The target is a DUF3617 family protein from Henriciella: MIARPALAASLLMLTGLASPATAQSSVPLPPNLAGLWSFEADLEAICKFNGHARLMPTSDPARFDCELTAEQDCPAADVHYIVQQSCSVDIVDGVATVRSTIETFLVGEPTNGYLPDNFQLVIHDESHLEGVLLGSGAYPAEWRRAEGAIS

The starting design is a 68-residue minibinder: DDRADRDADDREFRELMRRLEDGASDPAEALRAFVALLRFLAKNGFRGEDYREVAEAFYRLFFPERED

Computed backbone of the complex, before any changes:
């Protein structure tokens, strides 16, 4: 019995390699709030509340570190505070939320009665925020770029 | 006289509450309505301390609690 030679042709198919997808997701950036701001809140007529904040970018474009200094001056109530605070700002759904921690009382006796100055602000544009100050009460508040503060 | 003024204030208050309710699906509009409500209440002699609990509840809608 003579065995017939078998012809075997094997082709290695190298097709179907998935290209490594270097997918760069383009996510719309939130408003850039970095820089210097001045703020005011509409307290009772006998009090003036204003101050300045510096917002610093982080690796998350929706989050900023910040420092603020707030002055509350109520001469008729013999109240005067200037308070340095550290803060964070988070942007969610067109609202900037400011969470603060008291660092130093520059003016006024330190007291647990002074609550951190927190804010919730609608972002009108990168130069104008409007919302509420949440401290010992809730008050209308506004933030605007502090162009003159840089001189 | 006084009744007409009270009726107008009641209508304004109800309109502001309706805006707040309608804005529940749009956080920015809800916040704008809340600011308008605070200004209305201040005009009518209420103090910001009287709304602290409502403002804190509103605050939680945008910034869910995180334990520090």

The site lies mostly on the target's strands. V92, V95, V122, V132, L134, A138, Y139 and P140 offer hydrophobic surface, T97 and Q120 add polar groups, and D42, E44, D93, E130 and E142 supply negative charge. The binder starts with its second and third helices against this face. All structures here are computed, and every verdict on binding is a prediction from a modeled interface, not a measurement. Substitutions are always in the binder, and each candidate is built from and compared with the best design so far, the incumbent.

The first candidate combines P27R, L31V and A55Y. Binder P27 rests on target D93, L31 lies against target V95, Q120, L121 and V122, and A55 grazes target L134 and A138. Predicted binding is stronger, making this the incumbent. The pose shifts: R27 lies along target V92 and V95, V31 retains most of leucine's partners, and Y55 hydrogen-bonds to the target's A138 backbone. The longer side chains may help by reaching more surface, though no substitution is tested alone.

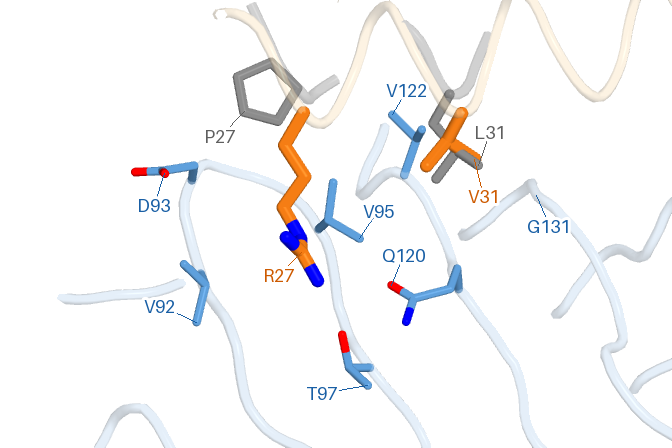
L31V and P27R near target V92, D93, V95 and V122, with old side chains gray, new ones orange and target residues blue. Here and below, any dashes link polar atoms that lie close in one sampled model; some don't hold up in repeat predictions, and the text doesn't count them.

Next come F34Y, A42Q, R47G and V54A. Only binder F34 has steady partners, target V132 and A138. The set is expected to enhance affinity and is carried forward. Y34 keeps both contacts, while binder Q42 hydrogen-bonds to the backbone of target D42 and touches E44 and P140. That bond is a plausible contributor, since glutamine's amide can pair with exposed backbone groups.

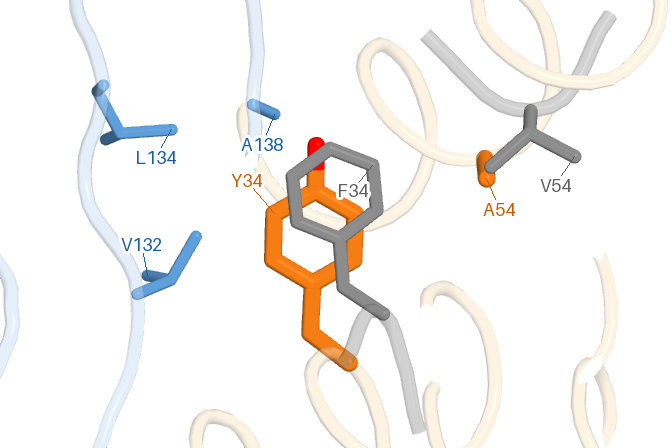
F34Y and V54A with target V132, L134 and A138.

D5S, R11A, A28D and Q42M follow. Binder D5 and R11 stand clear of the target, A28 touches target V122, and Q42 makes the backbone bond. This candidate is far less likely to bind, by the model, and has no reliable pose. Methionine cannot replace the amide's bond, and aspartate puts charge against a valine; either could be costly.

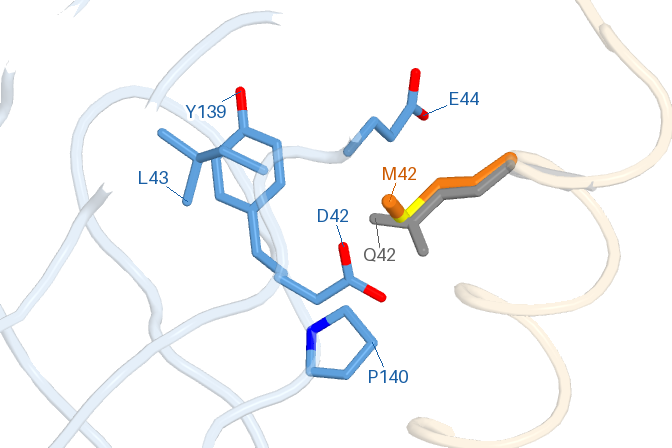
Q42M laid onto the incumbent's pose, near target D42, E44 and P140.

F63I changes a third-helix residue with no steady contact in the incumbent. Predicted binding is about the same, so the incumbent stays. I63 only brushes target L134, suggesting that the ring contributes little here.

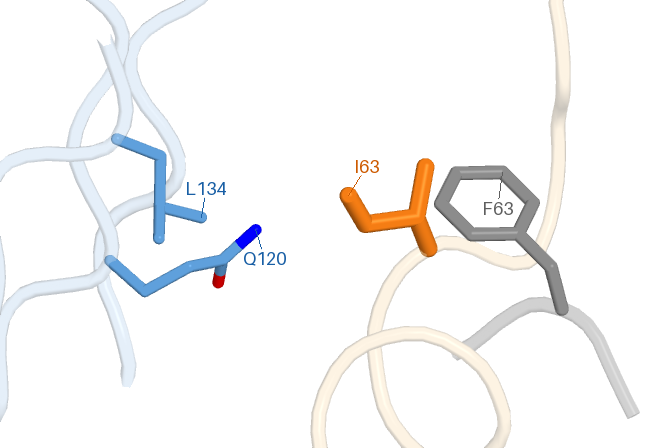
F63I near target Q120 and L134, with the old binder laid onto the new pose.

Another candidate carries R32Q, Y34F, R39E and Q42A. Binder R32 touches target V122, Y34 covers V132 and A138, R39 forms a salt bridge with target D42, and binder Q42 bonds to that residue's backbone. It is predicted to bind far more weakly, and its placement is uncertain. Reversing a charge beside an acidic patch is a likely cause, but the other substitutions may share the blame.

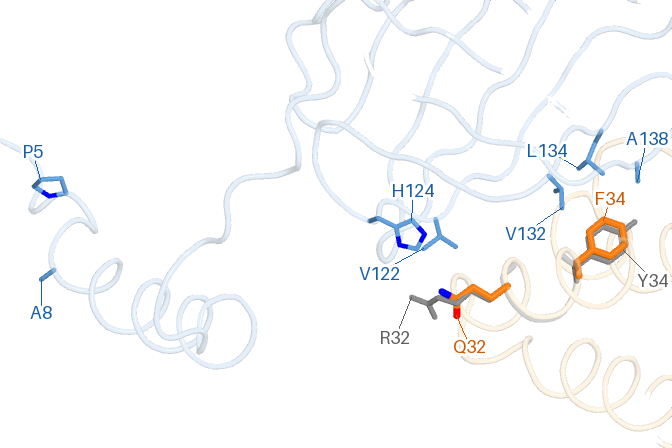
Y34F and R32Q with target V122, V132 and A138.

A28F alone enlarges the alanine facing target V122. It is expected to reduce affinity sharply, and no convincing complex emerges. Phenylalanine suits valine chemically, so the likelier problem is size: the helix may sit too close to admit a ring.

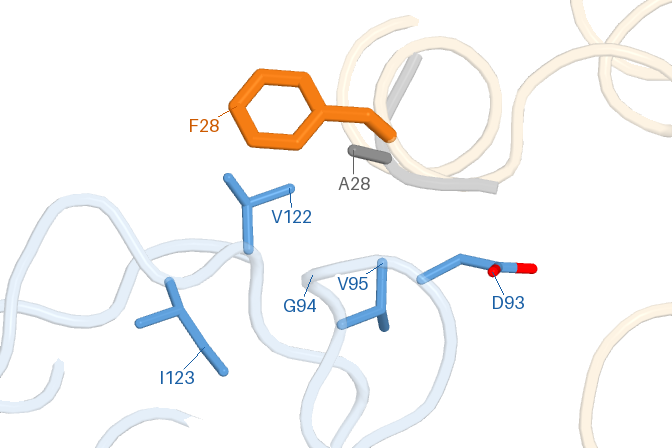
A28F near target D93, V95 and V122.

R27L, A28H, V31S and L38E run along the second helix. Binder R27 touches target V92, D93 and V95; A28 meets V122; V31 meets V95, Q120 and V122; and L38 covers A138, Y139 and P140. The candidate underperforms badly in silico, without a dependable pose. Serine and glutamate are poor partners for hydrophobic surface, and histidine may crowd position 28.

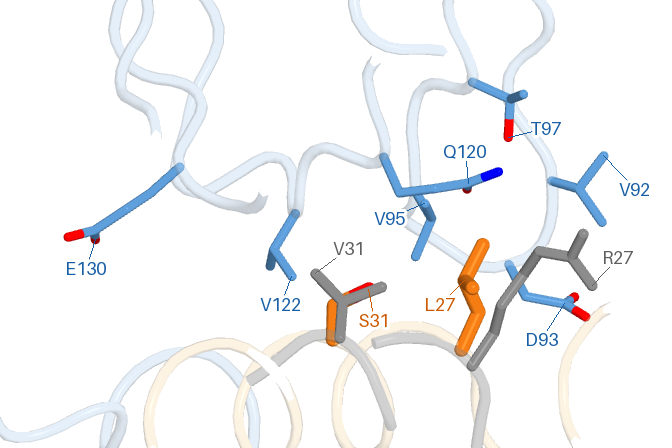
V31S and R27L laid onto the incumbent's pose, near target V92, D93, V95 and V122.

Q42L replaces the binder glutamine that bonds to the backbone of target D42 and touches E44 and P140. Predicted binding is weaker. Leucine touches all three residues but cannot make the hydrogen bond, and a salt bridge gained between binder R39 and target E130 does not compensate. This single substitution suggests that the amide offers more than bulk.

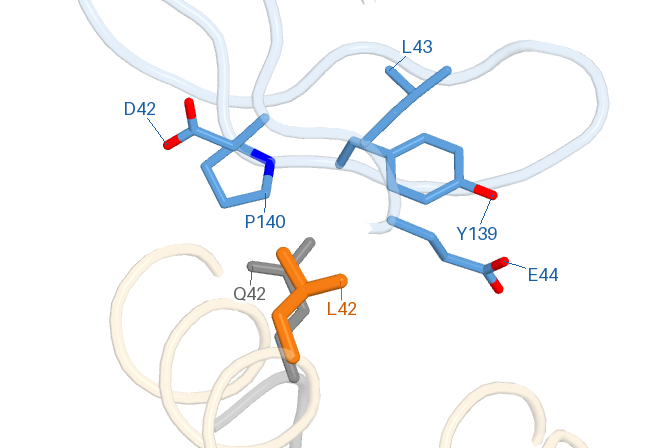
Q42L with target D42, E44 and P140.

R32Q, L38Q, R39L and F58M come together. Binder R32 contacts target V122, L38 covers A138 through P140, R39 pairs with D42, and F58 touches Q120. By the model, the candidate is much less likely to bind, and it finds no clear pose. Putting an amide on a hydrophobic patch and a leucine beside acids plausibly mismatches both surfaces.

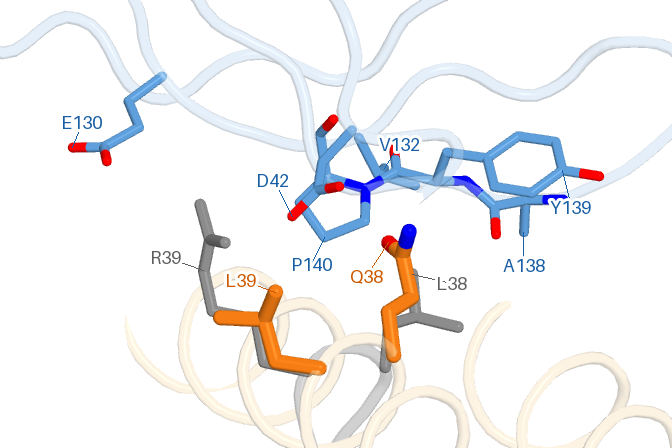
L38Q and R39L laid onto the incumbent's pose, near target D42, E130, A138 and P140.

The next set is R32L, F40H, R52E and P64E. Binder R32 leans on target V122, while the other three lack steady contacts. It outperforms the incumbent in silico and replaces it. L32 touches target V122, H124 and E130, although binder R27 slips off V92 and V95. Leucine may fit the valine better than arginine does, but the other substitutions could also contribute.

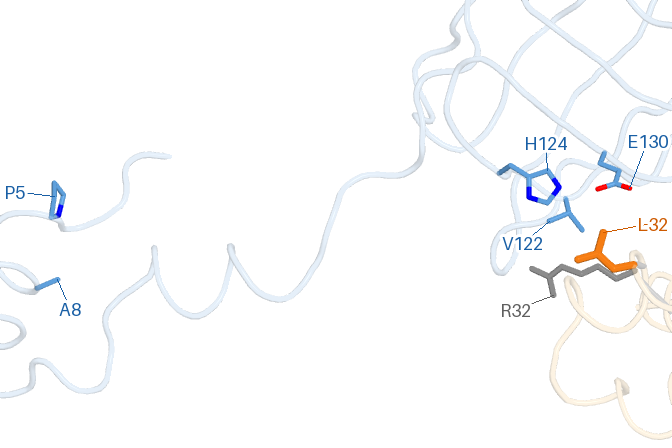
R32L with target V122, H124 and E130.

L61V shortens a third-helix side chain that has no steady target partner. The candidate is predicted to bind more tightly and becomes the incumbent. V61 makes no steady contact either, but binder R27 regains target V92 and V95, R39 gains a salt bridge to E142, and F58 leaves Q120 and V132. The effect seems indirect, perhaps through how the binder's helices settle together.

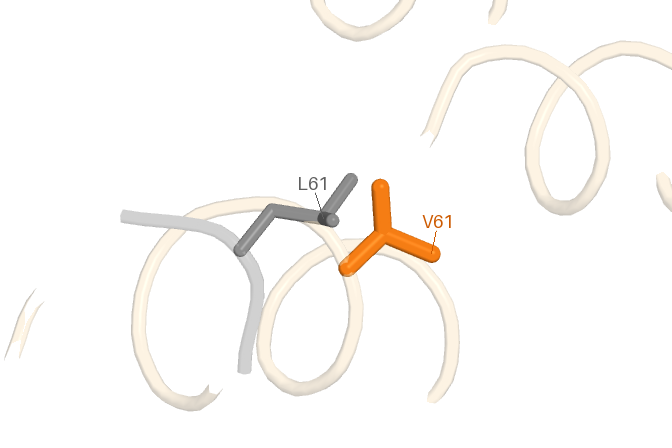
L61V, with no target residue close enough to draw.

D26N removes a charge from a binder loop that has no steady hold on the target at this position. Predicted affinity is essentially unchanged, and the substitution is not kept. N26 also stays clear, which probably explains the indifference.

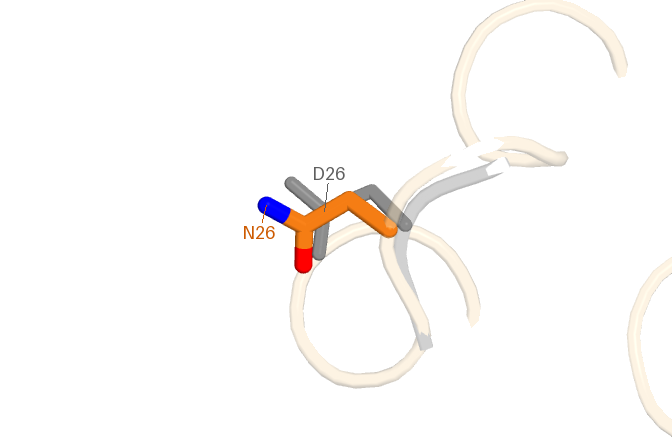
D26N, with no target residue within drawing range.

Of D5S, A33I and F62V, only the last alters a contact, that of binder F62 with target Q120. The candidate performs comparably in silico, leaving the incumbent in place. V62 just grazes Q120, while binder F58 picks up Q120 and V132 and may offset the loss.

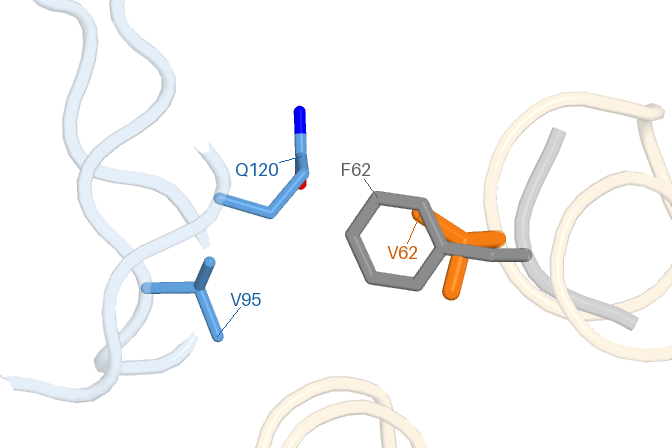
F62V with target V95 and Q120.

A28E, V35A, L38I and F58A alter binder residues that respectively touch target V122, G131, the A138 to P140 stretch and, faintly, L134. Predicted binding is far weaker, with no trustworthy pose. Glutamate brings bulk and charge to position 28, and the other substitutions shrink or reshape hydrophobic side chains. Their effects cannot be separated.

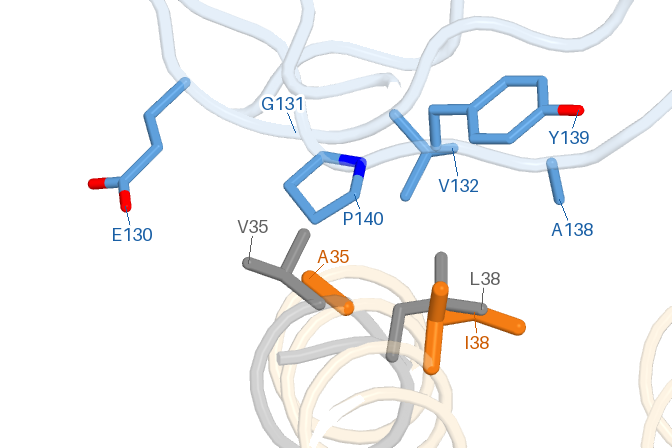
L38I and V35A with target G131, V132, A138 and P140.

R27A, L32F, F62W and F63A follow. Binder R27 spans target V92, D93 and V95, L32 meets V122 and E130, and both phenylalanines touch Q120. The combination is expected to reduce affinity greatly, and the model cannot place it with confidence. Lost reach at position 27 or crowding by the larger rings could be responsible.

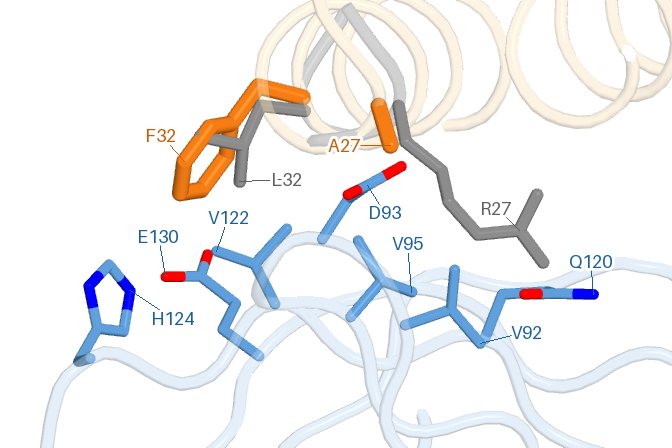
R27A and L32F with target V92, D93, V95, V122 and E130.

D5S, S25D and K43E change binder residues without steady target contacts. Predicted binding holds level, and the incumbent stands. The replacements stay away too, so extra negative charge appears tolerable at these positions.

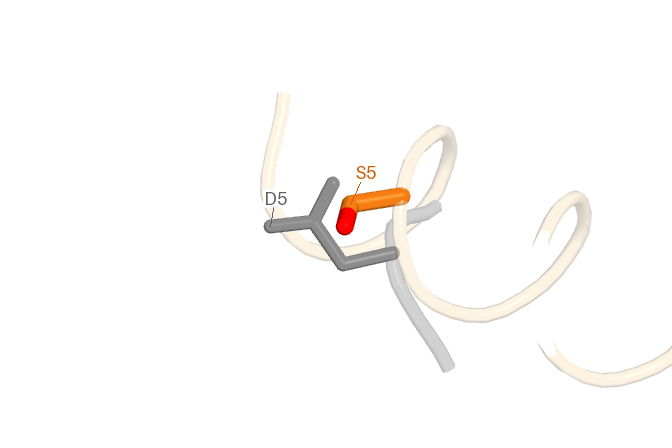
D5S, with no target residue near enough to show.

D10E, E29K and A36E likewise change binder residues without steady target contacts. This candidate is predicted to bind much more weakly. It adopts a different pose, with binder E10 close to target E44. Repulsion may contribute, but the contacts do not explain why the pose changes.

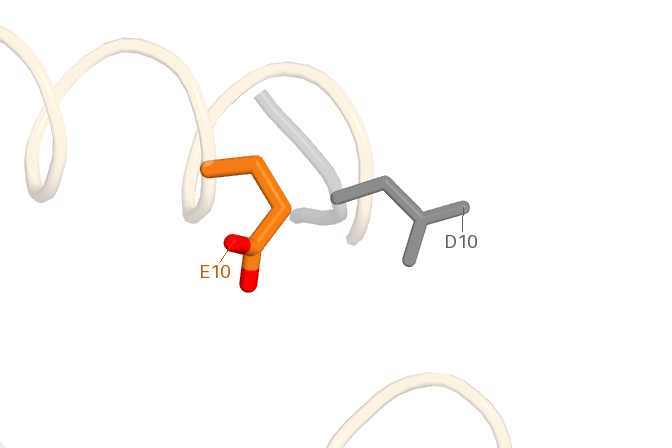
D10E, with the old binder laid onto the new pose and no target residue close enough to draw.

The best design overall is the one completed by L61V. It has a confident modeled interface and is predicted to bind far more tightly than the start. It carries P27R, L31V, R32L, F34Y, F40H, A42Q, R47G, R52E, V54A, A55Y, L61V and P64E.

Its sequence is: DDRADRDADDREFRELMRRLEDGASDRAEAVLAYVALLRHLQKNGFGGEDYEEAYEAFYRVFFEERED

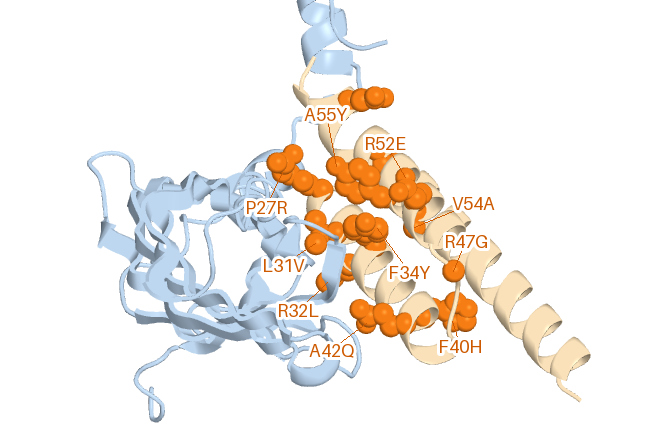
The final complex, with the target pale blue, the binder pale orange and side chains that differ from the start as orange spheres.

The predictions favor a binder whose second helix carries the interface. Binder R27 reaches across target V92, D93 and V95, small A28 sits against V122, and hydrophobic V31 and L32 flank it. Binder Y34, V35 and L38 cover target G131, V132 and A138 through P140. At the acidic edge, binder R39 pairs with target E130 and E142, and binder Q42 bonds to the backbone of target D42. The third helix adds a hydrogen bond from Y51 to target E44 and seemingly more replaceable contacts from F62 and F63 to target Q120.

Single substitutions give the firmest guidance: the model prefers alanine to a bulky ring at binder position 28, glutamine to leucine at 42, and valine to leucine at 61. Combined substitutions suggest, less certainly, avoiding polar side chains at 31 and 38, charge at 28, and loss of the positive charge at 39.